Designing a minibinder against a WYL domain

A methionine on one of the target's strands offers a flexible, sulfur-containing side chain for a binder to lean on. Near it lie a proline and a glycine-rich loop. The target is a WYL domain-containing protein from Betaproteobacteria, possibly just one domain of it, and the binder is a 64-residue miniprotein with three helices. All structures and binding effects here come from prediction, not from experiment.

Target sequence: MQVIKEAIKNKQTLMICYKGLPRIIEAHVYGANSAGQEFVRGYQIGGASCTDEVGWKLLDVRKIQAVTIIPDQHFAKPRQGYVRNDPAITTVYAQV

Starting binder: RSEEEEFEEIAEEIYEILNLNGRRAEREYKRLQRRFGAEKVLASFIRMTEEKAEWLARYRRRNQ

A model of the two together, with the target as the first chain:
Amino acid sequence: MQVIKEAIKNKQTLMICYKGLPRIIEAHVYGANSAGQEFVRGYQIGGASCTDEVGWKLLDVRKIQAVTIIPDQHFAKPRQGYVRNDPAITTVYAQV
Amino acid sequence: RSEEEEFEEIAEEIYEILNLNGRRAEREYKRLQRRFGAEKVLASFIRMTEEKAEWLARYRRRNQ
């Protein structure tokens, strides 16, 4: 997922179709768990969610149906609650 | 109404939904799906994502 790594590197906001729902997400970590399954840890700032929780989400990369960088939209710093060394992502490919 | 005009209507509503949060966004998205059909709404979202900069530029001009 080159677009996700680019967005993390440049702190660019993503428009994502995830599990059929539209979302705007600030991706903070992209990597894999110990089983090699790929995930994105991101902060959802808008759109629909399968849960009542707004904010931090762990997205299964296999369930991302479409993703693009929103032009000229950046986040300046990591969202509050960002935890480095996320236990869900043991191999980090990119992180804020 | 043409296919292109319908796409623009659906895409604009999806973008408006993206500015909502949580359960409200989900309810509005389901309403959109009931109006146009879930398959067409998904296809429209995938298309607007693929058109990214071009679609968003059109949207921003309309809403300045």

In the starting model, binder Leu18 in helix 1 rests against target Met15, Pro22, Arg23 and Ile24. Its backbone and that of the following loop hydrogen-bond to target Gly47. Helix 2 lies near that glycine and target Leu21, while helix 3 runs from target Cys17 to Pro71. Each trial makes its replacements in the running best, initially this design, and is compared with it.

1. With p.Leu18Met in helix 1 and p.Ala25Leu and p.Glu26Met in helix 2, predicted binding is about unchanged. The binder shifts: its Met18 now meets target Met15 and Ile70, its Leu25 meets target Pro22 and Ile24, and its Met26 reaches target Leu21 and neighbors. The binder loop loses its hydrogen bonds to target Gly47, perhaps offsetting the new packing. The starting design stays.

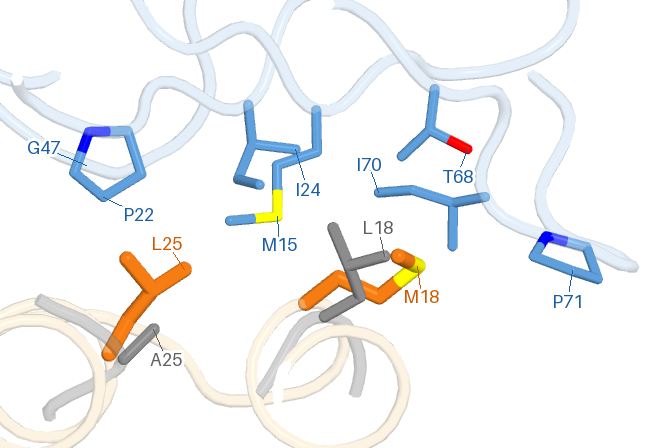
Replacements p.Leu18Met and p.Ala25Leu near target Met15, Pro22 and Ile24, with the old binder laid onto the new pose, old side chains gray, new ones orange and target residues blue. The close-ups each come from a single predicted structure, whose polar contacts are dashed; the discussion ignores those that don't recur across predictions.

2. Combining p.Leu18His, p.Arg23Tyr and p.Phe45Ile, one in each helix, has a strongly negative predicted effect. Previously, binder Leu18 and Phe45 both touched target Met15 and Pro22, and binder Arg23 touched target Asp52. Now the model finds no reliable placement for the binder, so no single replacement can be blamed. None is kept.

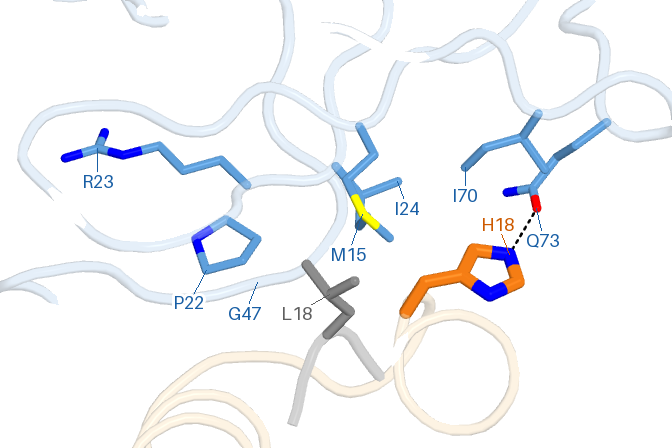
Replacement p.Leu18His with target Met15, Pro22, Arg23 and Ile24.

3. With p.Leu18Lys alone, the binder is predicted to bind more weakly. Of leucine's partners on the target, lysine keeps only Ile24, and the backbone bond to Gly47 goes. A charged side chain probably suits this largely nonpolar patch poorly, and a new salt bridge from binder Arg60 to target Asp72 does not rescue the design. Leucine stays.

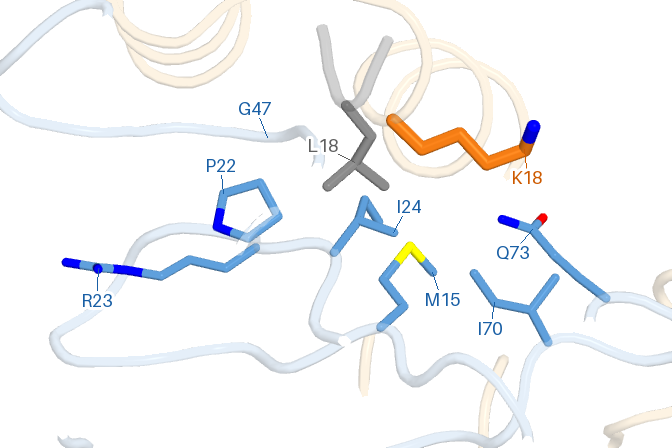
Replacement p.Leu18Lys with target Met15, Pro22, Ile24 and Gly47.

4. The predicted effect of p.Ile17Val, in helix 1, is neutral. Both side chains only graze target Pro22 and Gly47, so removing a methyl group presumably costs little. The running best is unchanged.

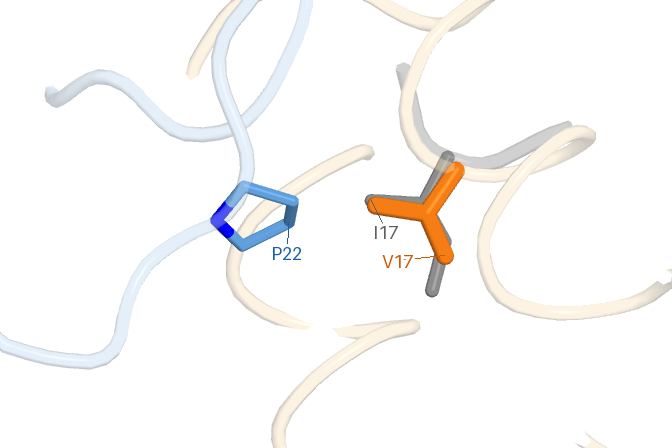
Replacement p.Ile17Val beside target Pro22.

5. In helix 3, p.Lys52Phe gives a design predicted to bind far more tightly. Lysine lay against target Thr68 alone, whereas phenylalanine also reaches target Met15, Ile70 and Pro71. The ring likely covers a hydrophobic surface that the slim, charged lysine left exposed. This becomes the running best.

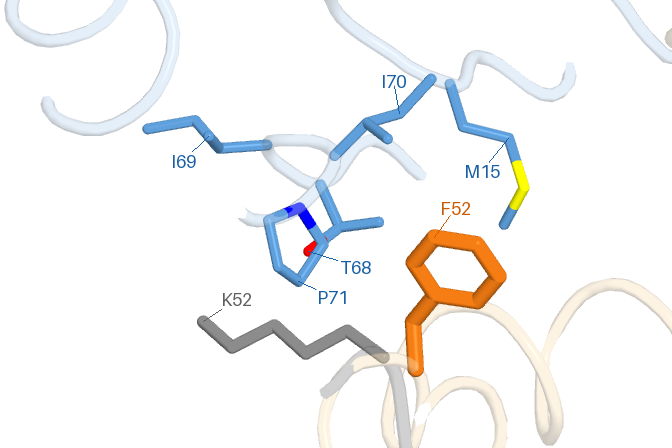
Replacement p.Lys52Phe with target Met15, Thr68, Ile70 and Pro71.

6. Carrying p.Phe45Asn, also in helix 3, the design is more likely to bind, by the model. Asparagine keeps contact with target Cys17 and Pro22 but gives up Met15 and Ile16. Binder Ile14 now touches target Pro22 and binder Ile46 touches target Gln65, although binder Gly22 loses its bond to target Gly47. Removing the bulky ring may let the neighbors settle closer. Asn45 is carried forward.

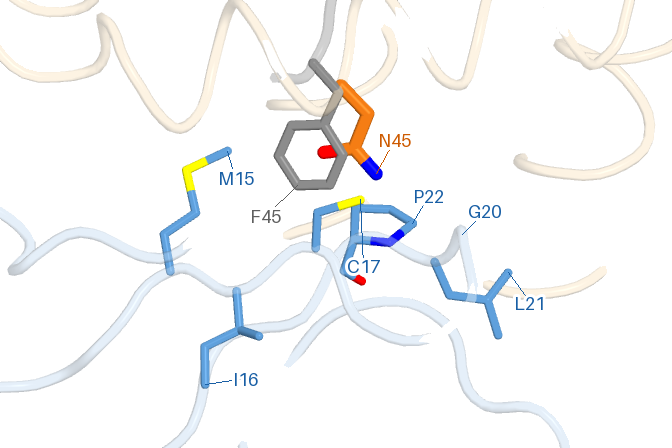
Replacement p.Phe45Asn with target Met15, Cys17 and Pro22.

7. Making p.Leu20Ser in the binder loop leaves predicted binding about level. Either residue hydrogen-bonds to target Gly47 through its backbone, which may explain why the side chain matters little. Leucine is retained.

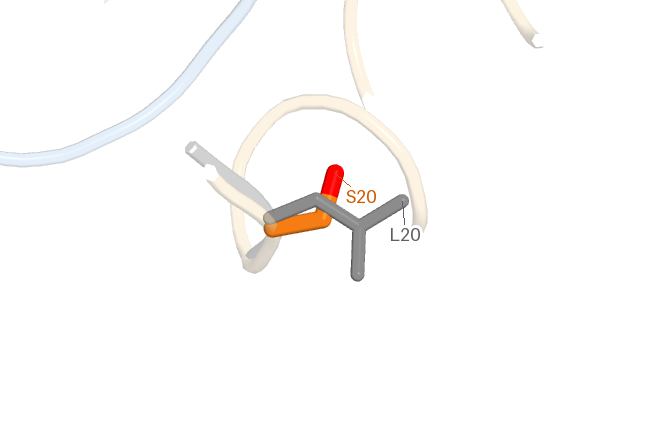
Replacement p.Leu20Ser, with no target residue close enough to be drawn.

8. The helix 3 replacement p.Leu42Ile makes no appreciable predicted difference. Leucine skims target Cys17, Gly20 and Gln65, while isoleucine sits more firmly on Gly20. Other contacts appear, including a hydrogen bond from binder Asn21 to the backbone of target Ile45, but bring no evident benefit. The replacement is dropped.

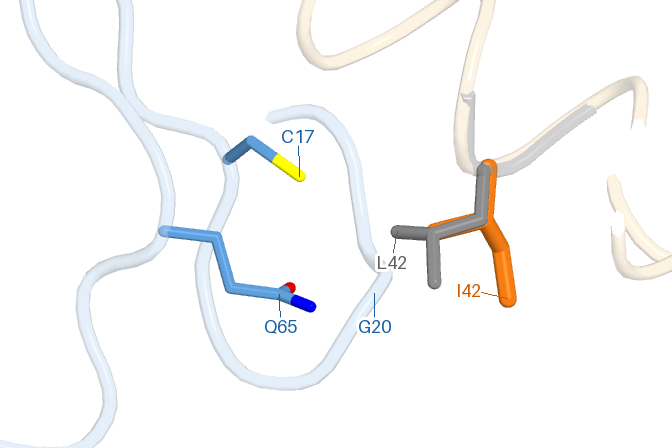
Replacement p.Leu42Ile with target Cys17, Gly20 and Gln65.

9. With p.Ile46His in helix 3, the binder is predicted to bind much more weakly. Histidine keeps isoleucine's contact with target Gln65, hydrogen-bonds to that residue's backbone and also touches target Ala66. These contacts do not explain the loss, though partly burying a polar ring could be costly. Isoleucine stays.

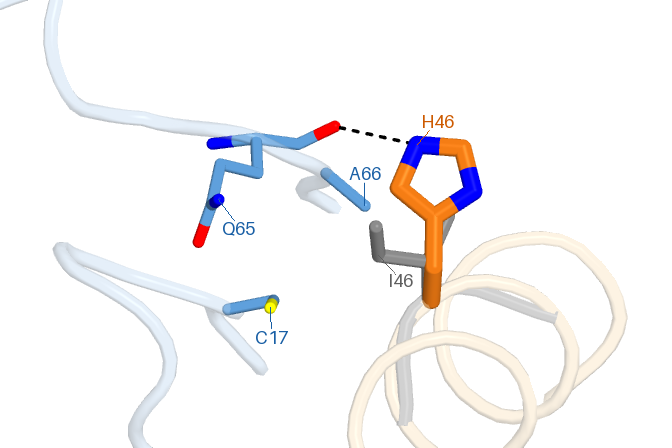
Replacement p.Ile46His with target Cys17, Gln65 and Ala66.

10. Together, p.Glu26Tyr in helix 2 and p.Ala38Glu and p.Met48Tyr in helix 3 have a roughly neutral predicted effect. Binder Glu26 only brushed target Ala48 and Ser49, whereas tyrosine lies against target Leu21, Ser49 and Cys50. Binder position 38 remains without a steady partner, and position 48 stays on target Met15. Binder Gly22 regains its bond to target Gly47, but binder Phe52 leaves target Thr68 and binder Leu56 leaves target Pro71. Gains and losses may cancel, and the running best stands.

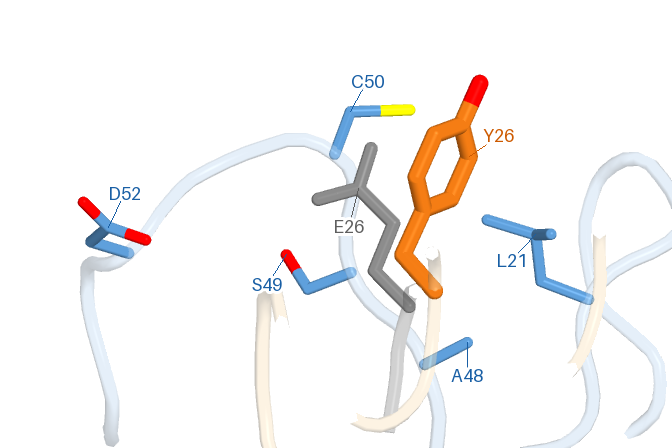
Replacement p.Glu26Tyr with target Leu21, Ala48, Ser49 and Cys50.

11. After p.Asn45Leu, predicted binding is much the same. Leucine keeps asparagine's contacts with target Cys17 and Pro22 and adds target Leu21. Since a polar and a nonpolar residue of similar size fare alike, the earlier gain over phenylalanine probably reflects size more than polarity. Asparagine remains.

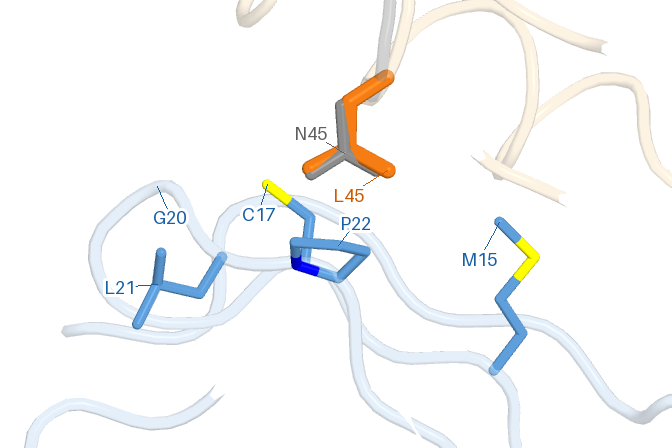
Replacement p.Asn45Leu with target Cys17, Leu21 and Pro22.

12. A design with p.Ala25Val and p.Glu26Ile in helix 2 and p.Met48Lys in helix 3 is far less likely to bind, by the model. Binder Ala25 had rested on target Gly47 and binder Met48 on target Met15, but no dependable complex is now predicted. Beta-branched residues can destabilize a helix, and lysine would bring charge to a nonpolar contact, but the trial cannot separate these possibilities. All three are discarded.

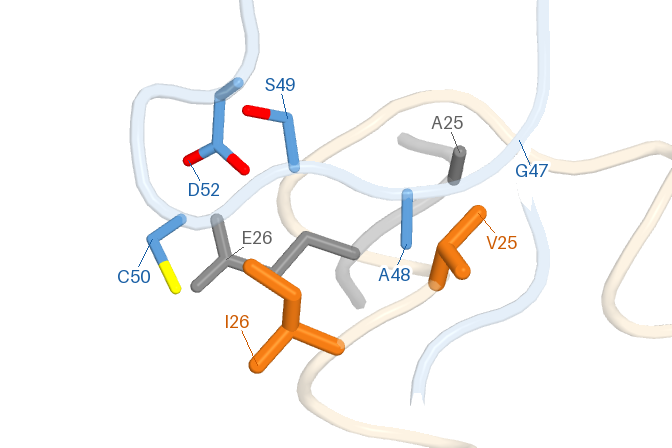
Replacements p.Ala25Val and p.Glu26Ile with target Gly47, Ala48, Ser49 and Cys50.

13. For p.Leu18Asp in helix 1, the predicted effect is strongly negative. Aspartate keeps the backbone bond to target Gly47 and contact with target Ile24, but loses target Met15, Pro22 and Arg23. Binder Met48 also leaves target Met15. Both charges have now fared poorly here, suggesting that hydrophobic packing is what counts. Leucine is kept.

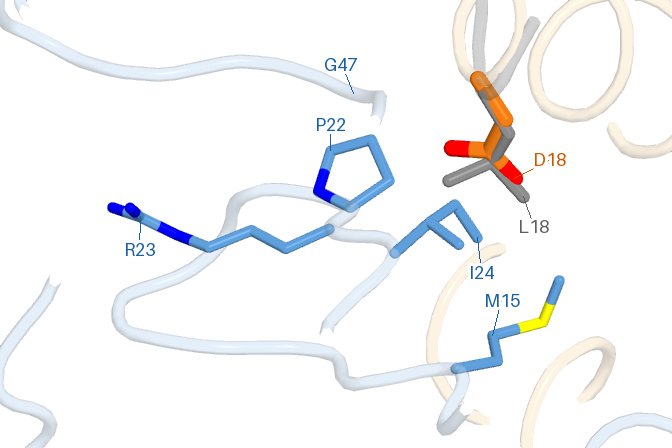
Replacement p.Leu18Asp with target Met15, Pro22, Ile24 and Gly47.

14. Pairing p.Glu9Ala and p.Asn19Gln in helix 1 with p.Glu26Tyr in helix 2 has a positive predicted effect. Binder positions 9 and 19 have no lasting target contact before or after. Binder Tyr26 again reaches target Leu21, Ser49 and Cys50, and binder Gly22 regains its bond to target Gly47, this time without losses along helix 3. Tyrosine is a plausible contributor, but it is never tested alone. All three enter the running best.

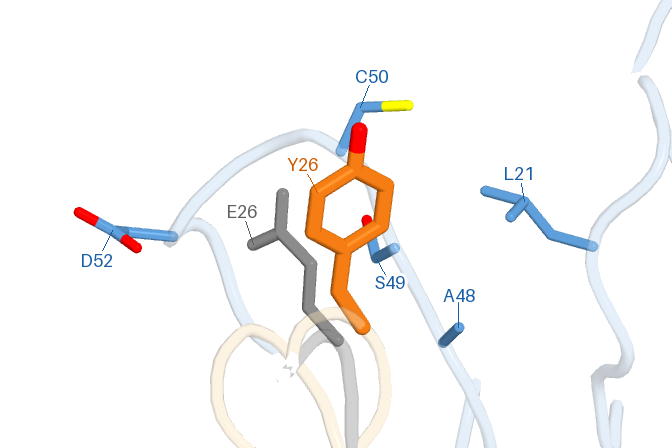
Replacement p.Glu26Tyr with target Leu21, Ser49, Cys50 and Asp52.

15. Introducing p.Gly22Tyr in the binder loop yields a design predicted to bind more weakly. Tyrosine hydrogen-bonds to the backbones of target Gln44 and Gly55 and touches target Gln44, Ser49 and Val54. However, glycine's bond to target Gly47 disappears, binder Asn21 leaves target Gly46, and binder Tyr26 leaves target Ser49. The ring may disturb a close fit between the loops. Glycine stays.

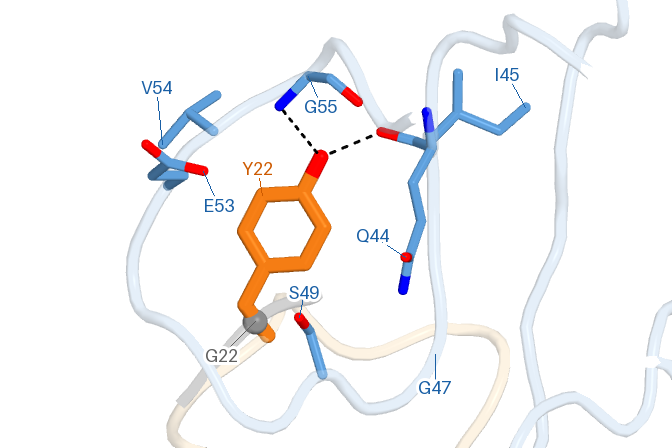
Replacement p.Gly22Tyr with target Gln44, Gly47, Ser49, Val54 and Gly55.

16. With p.Leu20Val in the same loop, predicted binding hardly moves. Like serine, valine preserves the backbone bond to target Gly47, again suggesting a tolerant position. The running best is unchanged.

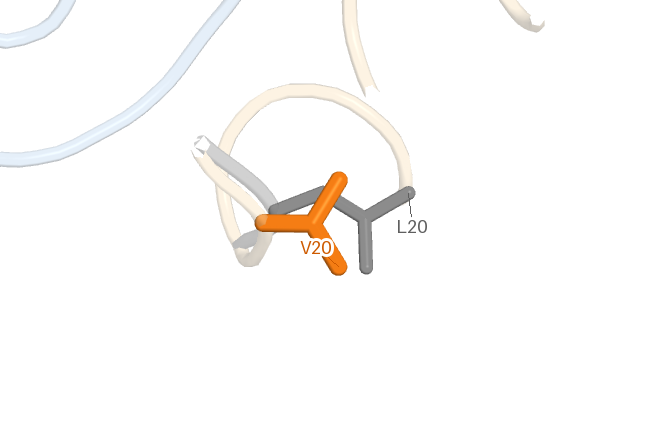
Replacement p.Leu20Val, with no target residue near enough to be shown.

The overall best is the design from trial 14, carrying p.Glu9Ala, p.Asn19Gln, p.Glu26Tyr, p.Phe45Asn and p.Lys52Phe. It is predicted to bind far more tightly than the starting design, and its interface is modelled with confidence.

Final binder: RSEEEEFEAIAEEIYEILQLNGRRAYREYKRLQRRFGAEKVLASNIRMTEEFAEWLARYRRRNQ

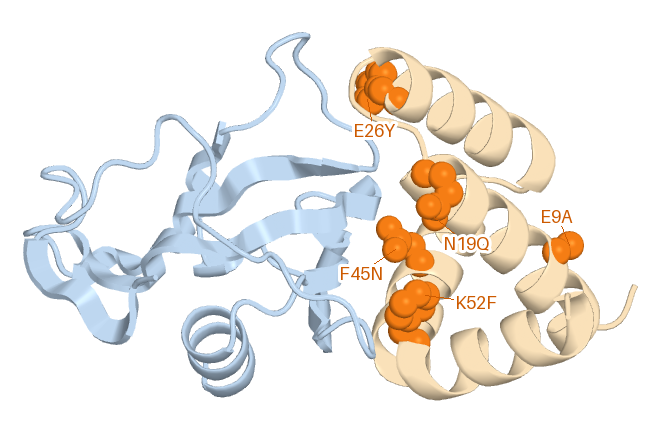
The whole final complex, with the target pale blue, the binder pale orange and side chains that differ from the start as orange spheres.

For this target, the predictions favor hydrophobic cover around its Met15, supplied by binder Leu18, Met48 and especially Phe52, whose ring extends to target Ile70 and Pro71. They favor a medium-sized residue, asparagine or leucine, at binder position 45 against target Cys17 and Pro22, and isoleucine over histidine at binder position 46. At target Gly47 they favor backbone hydrogen bonds from binder positions 18, 20 and 22, with glycine at 22 and latitude in the side chain at 20. Binder Tyr26 and Tyr29 lie against target Leu21, though neither's contribution is isolated. The predictions argue against charge at binder position 18, a bulky ring at 22 or 45, and judging a replacement by its new hydrogen bonds alone.